Side-chain edits in a minibinder against ribosomal protein uL23

The target was large ribosomal subunit protein uL23.

Target sequence: MKDPRDVLKRPVITERSADLMTEKKYTFEVDVRANKTEVKDAVESIFGVKVDKVNIMNYKGKSKRVGRYTGMTSRRRKAIVKLTADSKEIEIFEA

Starting binder: SELERLIRKVARIMKKYRKAIRHFKRMIASRRTSRRDRRIARFLLDMSQGLNQYTVIAYRRALRRAGFSPAEIEALLAESIAND

Modelled complex:
């Protein structure tokens, strides 16, 4: 099993991800090679919560030109993690 | 007094995250911290800051729904920070 800190890179904070919190969904940037099971295990290990499901979103690199050269930006992977109804929350506002 | 309970709860959560943030910042700044431990501390710092931002967003939304003006909301947030 990968080290959970190698799987989860950082939380993603946007208006959309904040809206998802009302549905017990949390958004993270994750390792580009991480699968759903690795993300679930990492979140449960780090935060001590129970995960219901994980949705993975992949962002492909884009062509980028610098002078006469063309290259690609890095790929990114994000995961939306939904907690089970009976799980404790990640220590976020509980109102 | 449900509002008072909400305000107290949010203040406790924000204080917990602020304490964690200070702790991890000290670890990152210390020359005694190994490269691996510094990497772990930076990850936990990023997570703590992100979770605190989630808390602030949810608190602002709850206060707005309760009828508070933007100025009143910012004053309440400032009080929570000042009591740290």
């Amino acid at each position: 099993m990968k080290d959970p800190r190698d799987v989860l890179k950082r939380p993603v904070i946007t208006e959309r991800s904040a809206d998802l919190m009302t549905e017990k969904k949390y958004t993270f940037e994750v390792d580009v090679r991480a699968n759903k099971t690795e993300v679930k295990d990492a979140v449960e290990s780090i935060f001590g919560v129970k995960v219901d499901k994980v949705n993975i979103m992949n962002y492909k690199g884009k062509s980028k030109r610098v002078g006469r050269y063309t290259g690609m930006t890095s790929r990114r992977r994000k995961a939306i993690v939904k907690l089970t109804a009976d799980s404790k929350e990640i220590e976020i506002f509980e109102a | 007094s449900e509002l008072e309970r909400l305000i107290r709860k949010v203040a406790r959560i924000m204080k917990k995250y602020r304490k964690a943030i200070r702790h991890f910042k000290r670890m990152i700044a210390s020359r005694r911290t190994s490269r691996r431990d510094r990497r772990i501390a930076r990850f936990l710092l990023d997570m703590s800051q992100g979770l605190n931002q989630y808390t602030v967003i949810a608190y602002r939304r709850a206060l707005r729904r309760a009828g508070f003006s933007p100025a009143e909301i910012e004053a309440l947030l400032a009080e929570s920070i000042a009591n740290d």

Every structure and every change in binding described here came from computation, not from measurement.

The first trial was Tyr17→Asp, in the binder's first helix. The starting design served as the template, and it had no reliable pose from which to read contacts. The edit seemed unfavorable to predicted binding. The variant could not be placed reliably either, so no contact explained the cost of trading a ring for a short acid.

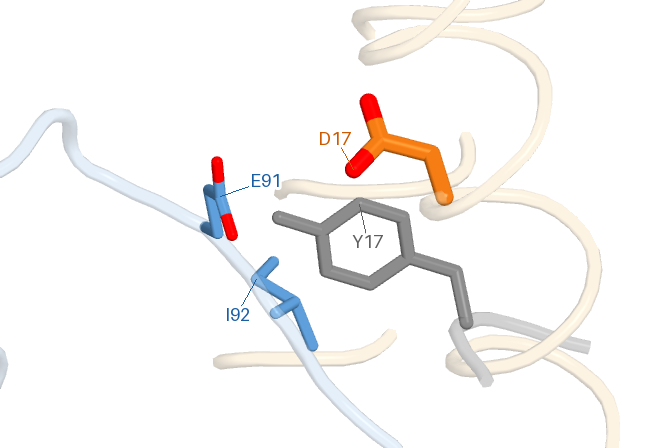
Tyr17→Asp near target Glu91 and Ile92, with the old side chain gray, the new one orange and target residues blue. Each close-up shows one of several predicted models, with close polar atoms joined by dashes; the text counts only contacts that most of the models share.

Next came Phe43→Glu in the second helix, where the partners of the old ring were likewise unknown. The computed verdict was reduced binding. The pose stayed uncertain, so a dislike of negative charge here was only a guess.

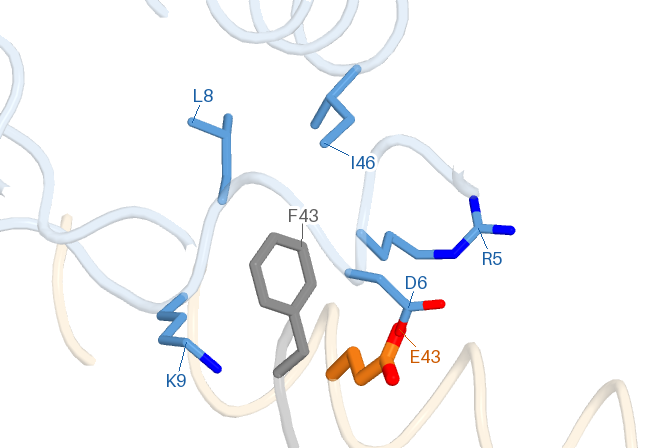
Phe43→Glu with target Arg5, Asp6, Leu8, Lys9 and Ile46.

Tyr17→Ile returned to the first helix, still without known contacts for the tyrosine. The thing to know about this edit was that it weakened the modelled interaction. No dependable pose emerged. Since both an acid and a branched hydrocarbon fell short, the position may have needed something particular to tyrosine.

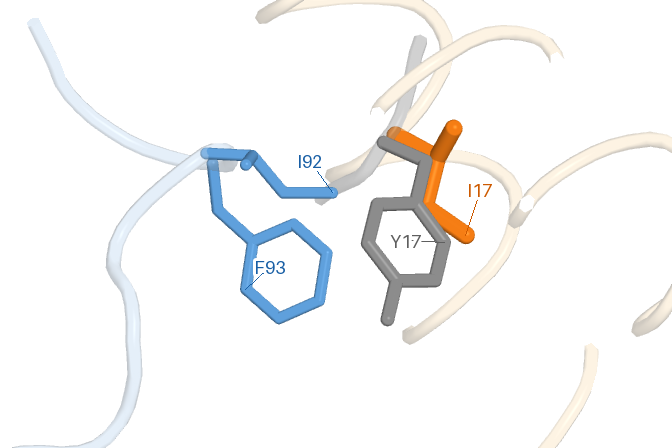
Tyr17→Ile near target Ile92 and Phe93, with the old binder laid onto the new pose.

Ile13→Met changed another first-helix residue whose partners were unresolved. Looking at this edit, the predicted binding verdict was neutral, and the template stayed. The longer, more flexible methionine lay against target Glu89, but that contact apparently added little in this background.

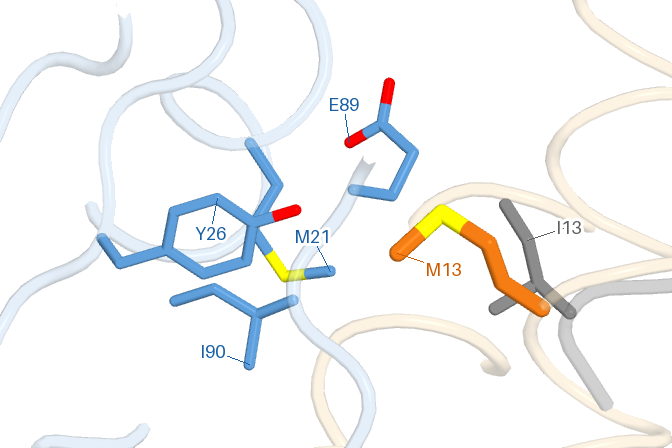
Ile13→Met near target Met21, Tyr26 and Glu89, with the old binder laid onto the new pose.

Tyr59→Gly removed a second-helix side chain with no established contacts. Placed in the template, it seemed inconsequential for predicted binding and was not kept. Gly59 made no lasting contact with the target, which suggested a position that contributed little to the interface.

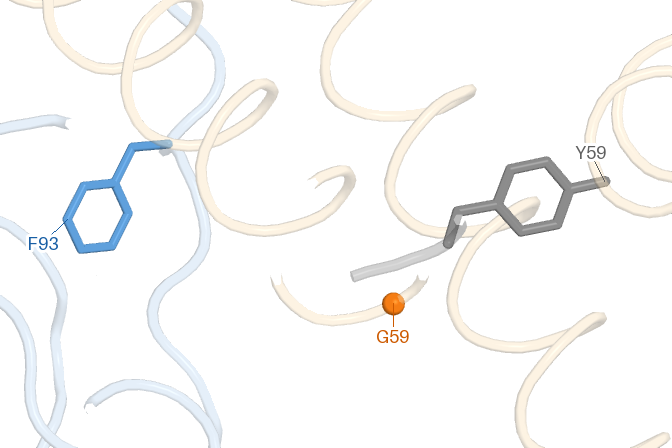
Tyr59→Gly with target Phe93.

Phe43→Tyr added a hydroxyl to a second-helix ring that had no reliable placement. The verdict was improved binding in the prediction, and this variant became the template. Tyr43 rested against target Arg5 and Ile46 and hydrogen-bonded to the backbone of target Leu8. The hydroxyl probably helped fix the binder's position while the ring supplied packing, a combination that neither phenylalanine nor glutamate offered.

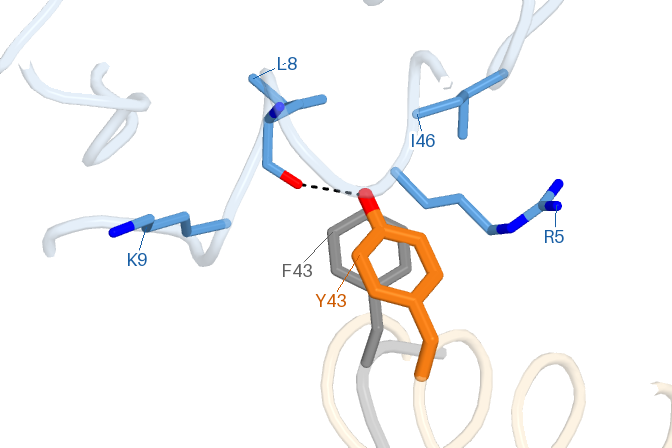
Phe43→Tyr with target Arg5, Leu8, Lys9 and Ile46.

Ala58→Val/Arg65→Pro altered two second-helix residues. Ala58 had sat against target Ala18 and Met21, and Arg65 had formed a salt bridge with target Asp19. The pair weakened the predicted interaction. Val58 only grazed Met21, Pro65 held no steady contact, and binder Arg61 lost its packing against Asp19. Proline removed a charge and may have distorted the helix, while valine may have fitted poorly, but their effects could not be separated.

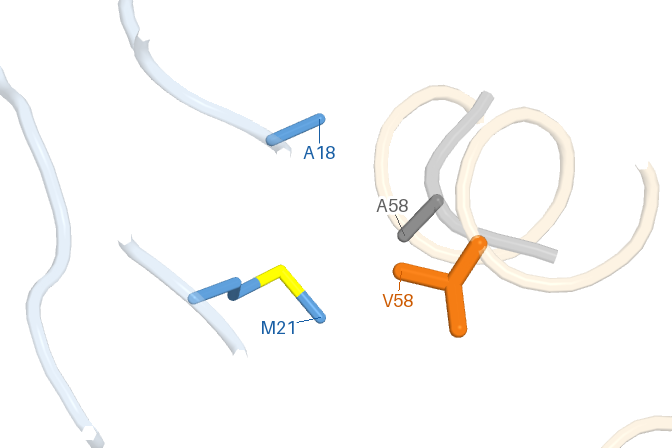
Ala58→Val with target Ala18 and Met21.

Met47→Gln replaced a second-helix residue nestled among target Leu8, Arg10, Pro11, Phe28 and Phe47. Here the computed binding verdict was strongly unfavorable. The binder no longer had a trustworthy pose. Glutamine is close to methionine in length, so the likely problem was a polar amide in a largely hydrophobic pocket.

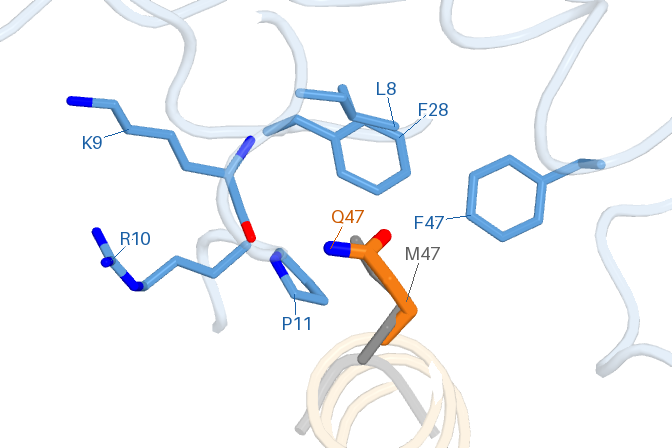
Met47→Gln among target Leu8, Pro11, Phe28 and Phe47, with the variant laid onto the template's pose.

One turn along, Leu51→Asp changed a residue that touched target Pro11, Phe47, Ile90 and Ile92. In the template, it appeared highly unfavorable to modelled binding. The pose again became uncertain. Burying a carboxylate against these nonpolar side chains would mean stripping away its water with nothing to compensate, which plausibly explained the loss.

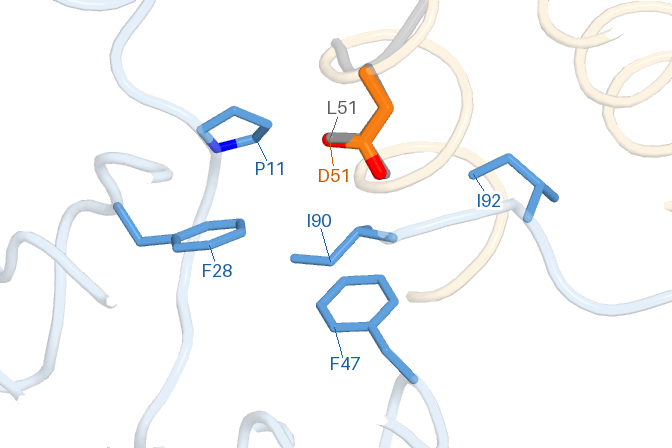
Leu51→Asp near target Pro11, Phe47, Ile90 and Ile92, with the variant laid onto the template's pose.

Ser48→Trp/Arg61→Lys stayed in the second helix. Ser48 had just brushed target Ile92, whereas Arg61 had packed against target Glu15 and Asp19 and formed salt bridges with both. The predicted verdict was reduced binding. Neither new residue could be placed with confidence. Tryptophan may have crowded the interface, or lysine may have spanned two acids less well than arginine's broad guanidinium group.

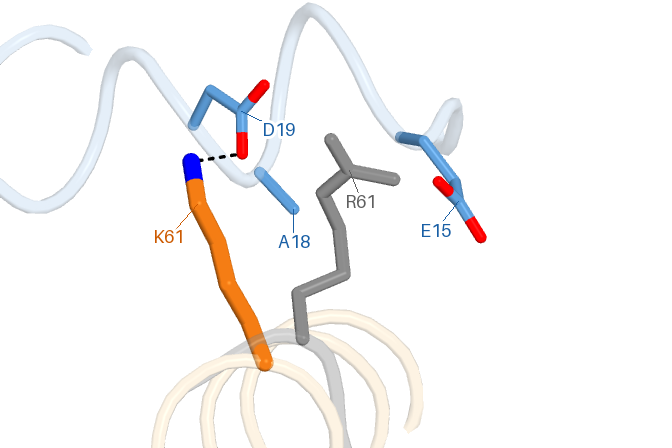
Arg61→Lys with target Glu15, Ala18 and Asp19.

Ile57→Arg/Arg61→Glu changed that same arginine along with an isoleucine that leaned on target Ala18. Together they greatly weakened the computed interaction. No reliable pose remained. Glutamate would probably have been repelled by target Glu15 and Asp19, though putting arginine at a nonpolar contact could also have contributed.

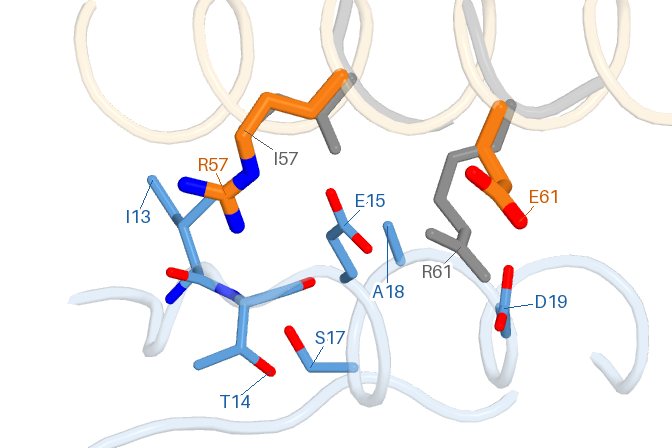
Ile57→Arg/Arg61→Glu near target Glu15, Ala18 and Asp19, with the variant laid onto the template's pose.

Ile13→Met/Thr55→Ala put one edit in each helix. Binder Ile13 had made only glancing contact with target Glu89, and Thr55 had no consistent partner. For this pair, the predicted binding verdict was strongly favorable, and both edits entered the template. Met13 packed against target Met21 and Glu89, and Ala55 lightly touched Met21.

Elsewhere, binder Leu6 reached target Thr22, binder His23 reached target Glu94, and binder Leu51 exchanged target Phe47 and Ile90 for Tyr26. A close approach of like charges, binder Arg36 and target Arg5, also disappeared. Perhaps the small, helix-friendly alanine let the binder settle around Met21. The methionine edit alone had been neutral, but that was before Tyr43 was present, so neither edit could take sole credit.

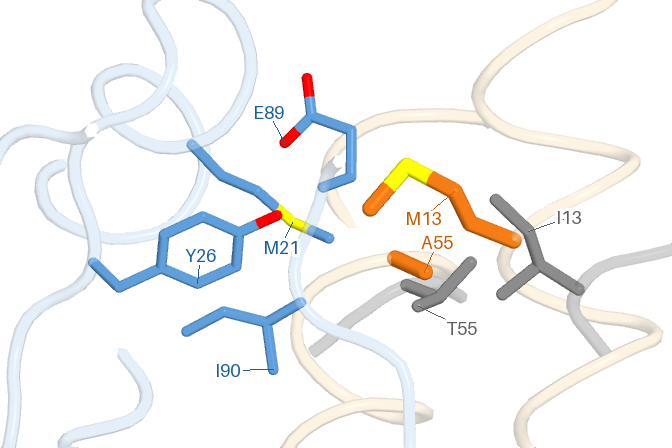
Ile13→Met/Thr55→Ala with target Met21, Tyr26, Glu89 and Ile90.

His23→Arg/Met47→Gln followed. In the first helix, His23 had touched target Glu94, while Met47 had contacted target Leu8, Pro11, Phe28, Phe47 and Ile92. The combination seemed very unfavorable to predicted binding. Arg23 and Gln47 hydrogen-bonded to the backbones of target Phe93 and Lys9, respectively, but Gln47 kept only Phe47 as a packing partner. Given the earlier result for glutamine alone, lost hydrophobic packing was the likeliest cause, and new hydrogen bonds evidently did not repay it.

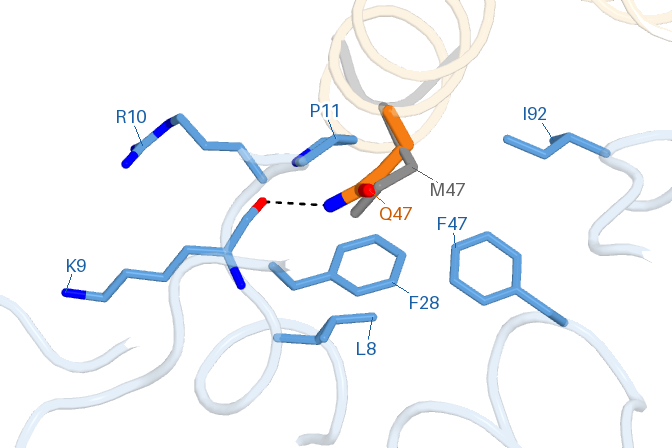
Met47→Gln with target Leu8, Lys9, Pro11, Phe28, Phe47 and Ile92.

Lys9→Met/Tyr54→Ile also involved both helices. Binder Lys9 had packed and formed a salt bridge with target Glu89. Tyr54 had covered target Pro11, Ile13, Ser17, Ala18, Met21 and Thr27, with hydrogen bonds to the backbones of Val12 and Thr27. The modelled verdict was reduced binding. The binder took a different pose, with Met9 lacking a stable partner and Ile54 against target Ile13, Thr14 and Glu15. Either the missing salt bridge or the altered packing could have been responsible.

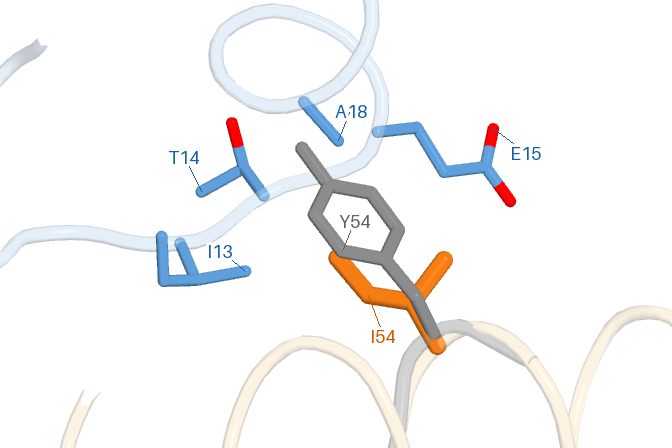
Tyr54→Ile near target Ile13, Thr14 and Glu15, with the old binder laid onto the new pose.

Tyr54→Thr replaced the same tyrosine, with its broad packing and backbone hydrogen bonds, and left binder Lys9 in place. The thing to know was that it greatly strengthened the predicted interaction, and it was carried into the template. Thr54 touched only target Ser17, Ala18 and Met21. However, binder Met13 gained target Tyr26 and binder Ala55 now sat firmly against Met21, although binder Arg61 lost its packing against target Asp19.

A smaller residue may have let the neighboring side chains seat more closely, so tyrosine's many contacts did not necessarily mean the best fit. Isoleucine is also smaller than tyrosine, but it lacks threonine's hydroxyl and had been tested only alongside another edit.

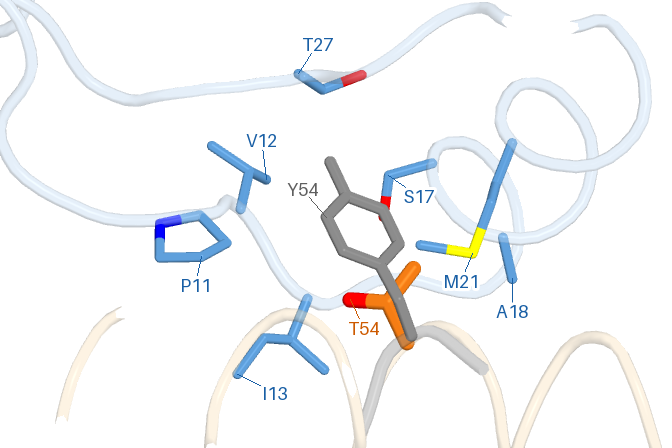
Tyr54→Thr with target Pro11, Ile13, Ser17, Ala18, Met21 and Thr27.

Leu44→Val shortened a second-helix residue lying against target Ile92. Looking at this edit, the computed verdict was neutral, and leucine stayed. Val44 still reached Ile92. Binder Lys19 gained packing and a salt bridge with target Glu94, while binder Met47 lost target Arg10. Either aliphatic side chain apparently sufficed here.

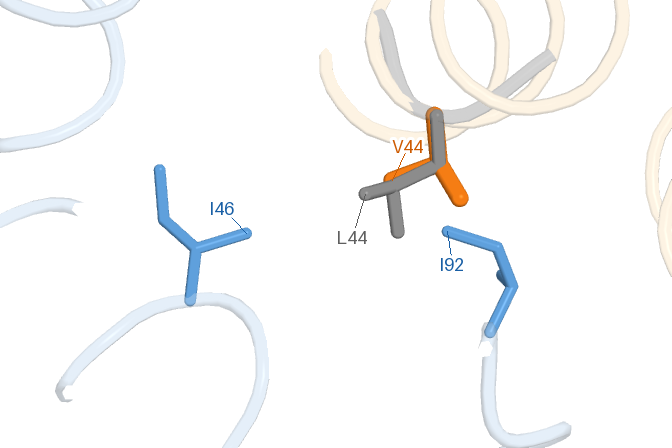
Leu44→Val with target Ile46 and Ile92.

Tyr43→Trp/Gly50→Thr enlarged two second-helix residues. Tyr43 had touched target Arg5 and Ile46 and bonded to the Leu8 backbone, and Gly50 had skimmed target Pro11 and Ile13. In the template, the pair appeared strongly unfavorable to predicted binding. Trp43 packed against Arg5, Leu8 and Ile46 without the hydrogen bond, and Thr50 met target Arg10 and Pro11. Binder Met13 lost target Tyr26 and Glu89, and binder Tyr17 lost its packing against target Ile90. Extra bulk at either site may have lifted the first helix away.

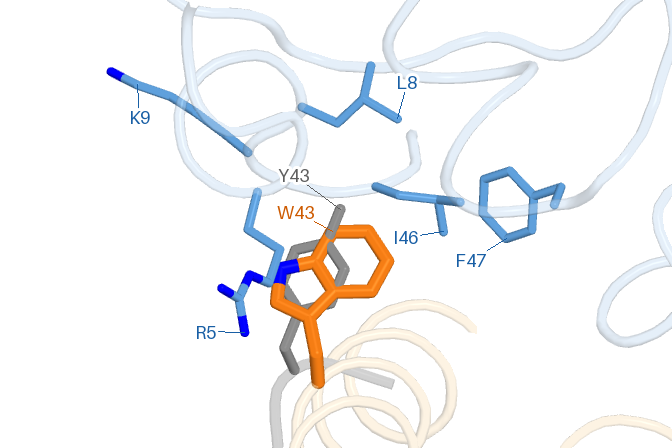
Tyr43→Trp with target Arg5, Leu8, Lys9, Ile46 and Phe47.

Leu51→Tyr changed a residue that by then contacted target Pro11, Tyr26 and Ile92. The verdict was sharply reduced binding in the model. Tyr51 kept those partners and added target Met21 and Phe28, but binder Met13 and Tyr17 lost the same packing as in the previous trial. The larger ring probably gained its own contacts at the first helix's expense. Taken with the aspartate result, this suggested a site suited to a medium-sized nonpolar residue.

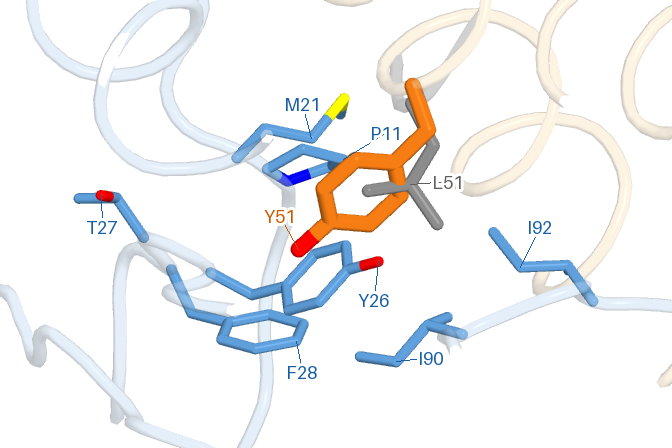
Leu51→Tyr with target Pro11, Met21, Tyr26, Phe28 and Ile92.

The best design overall carried Ile13→Met/Phe43→Tyr/Tyr54→Thr/Thr55→Ala. It had a confidently modelled interface and was predicted to bind far better than the start.

Final binder: SELERLIRKVARMMKKYRKAIRHFKRMIASRRTSRRDRRIARYLLDMSQGLNQTAVIAYRRALRRAGFSPAEIEALLAESIAND

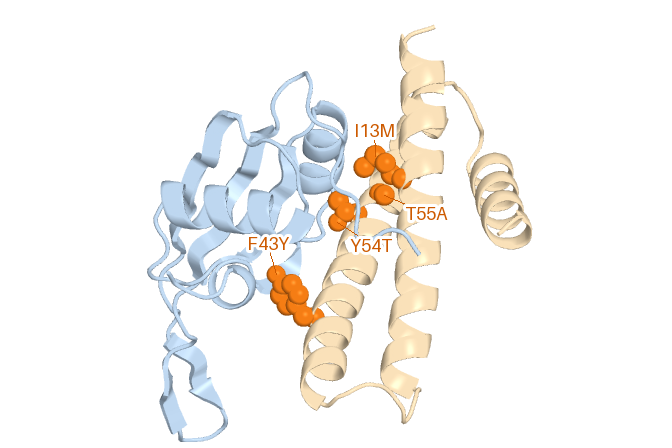
The final complex, with the target pale blue, the binder pale orange and side chains that differ from the start as orange spheres.

The predictions favored a snug hydrophobic center on the binder's second helix: Met47 among target Leu8, Pro11, Phe28 and Phe47, and Leu51 against target Pro11, Tyr26 and Ile92. On one side they favored Tyr43, with its hydrogen bond to the target Leu8 backbone. On the other, the best design placed small residues, Thr54, Ala55 and Ala58, against the target helix around Ala18 and Met21, with Arg61 bridging target Glu15 and Asp19. Its first helix laid flexible Met13 against target Met21 and Tyr26, bonded Tyr17 to the target Ile90 backbone, and paired Lys9 and Lys16 with target Glu89 and Glu91, though neither lysine was tested alone. Binder position 44 accepted leucine or valine.

The predictions disfavored a polar amide at binder position 47, an acid at 43 or 51, a large ring at 51, and aspartate or isoleucine at 17. Less certainly, because the edits came in pairs, they also argued against replacing Arg61, putting proline at 65, and adding bulk at 43, 48, 50 or 58.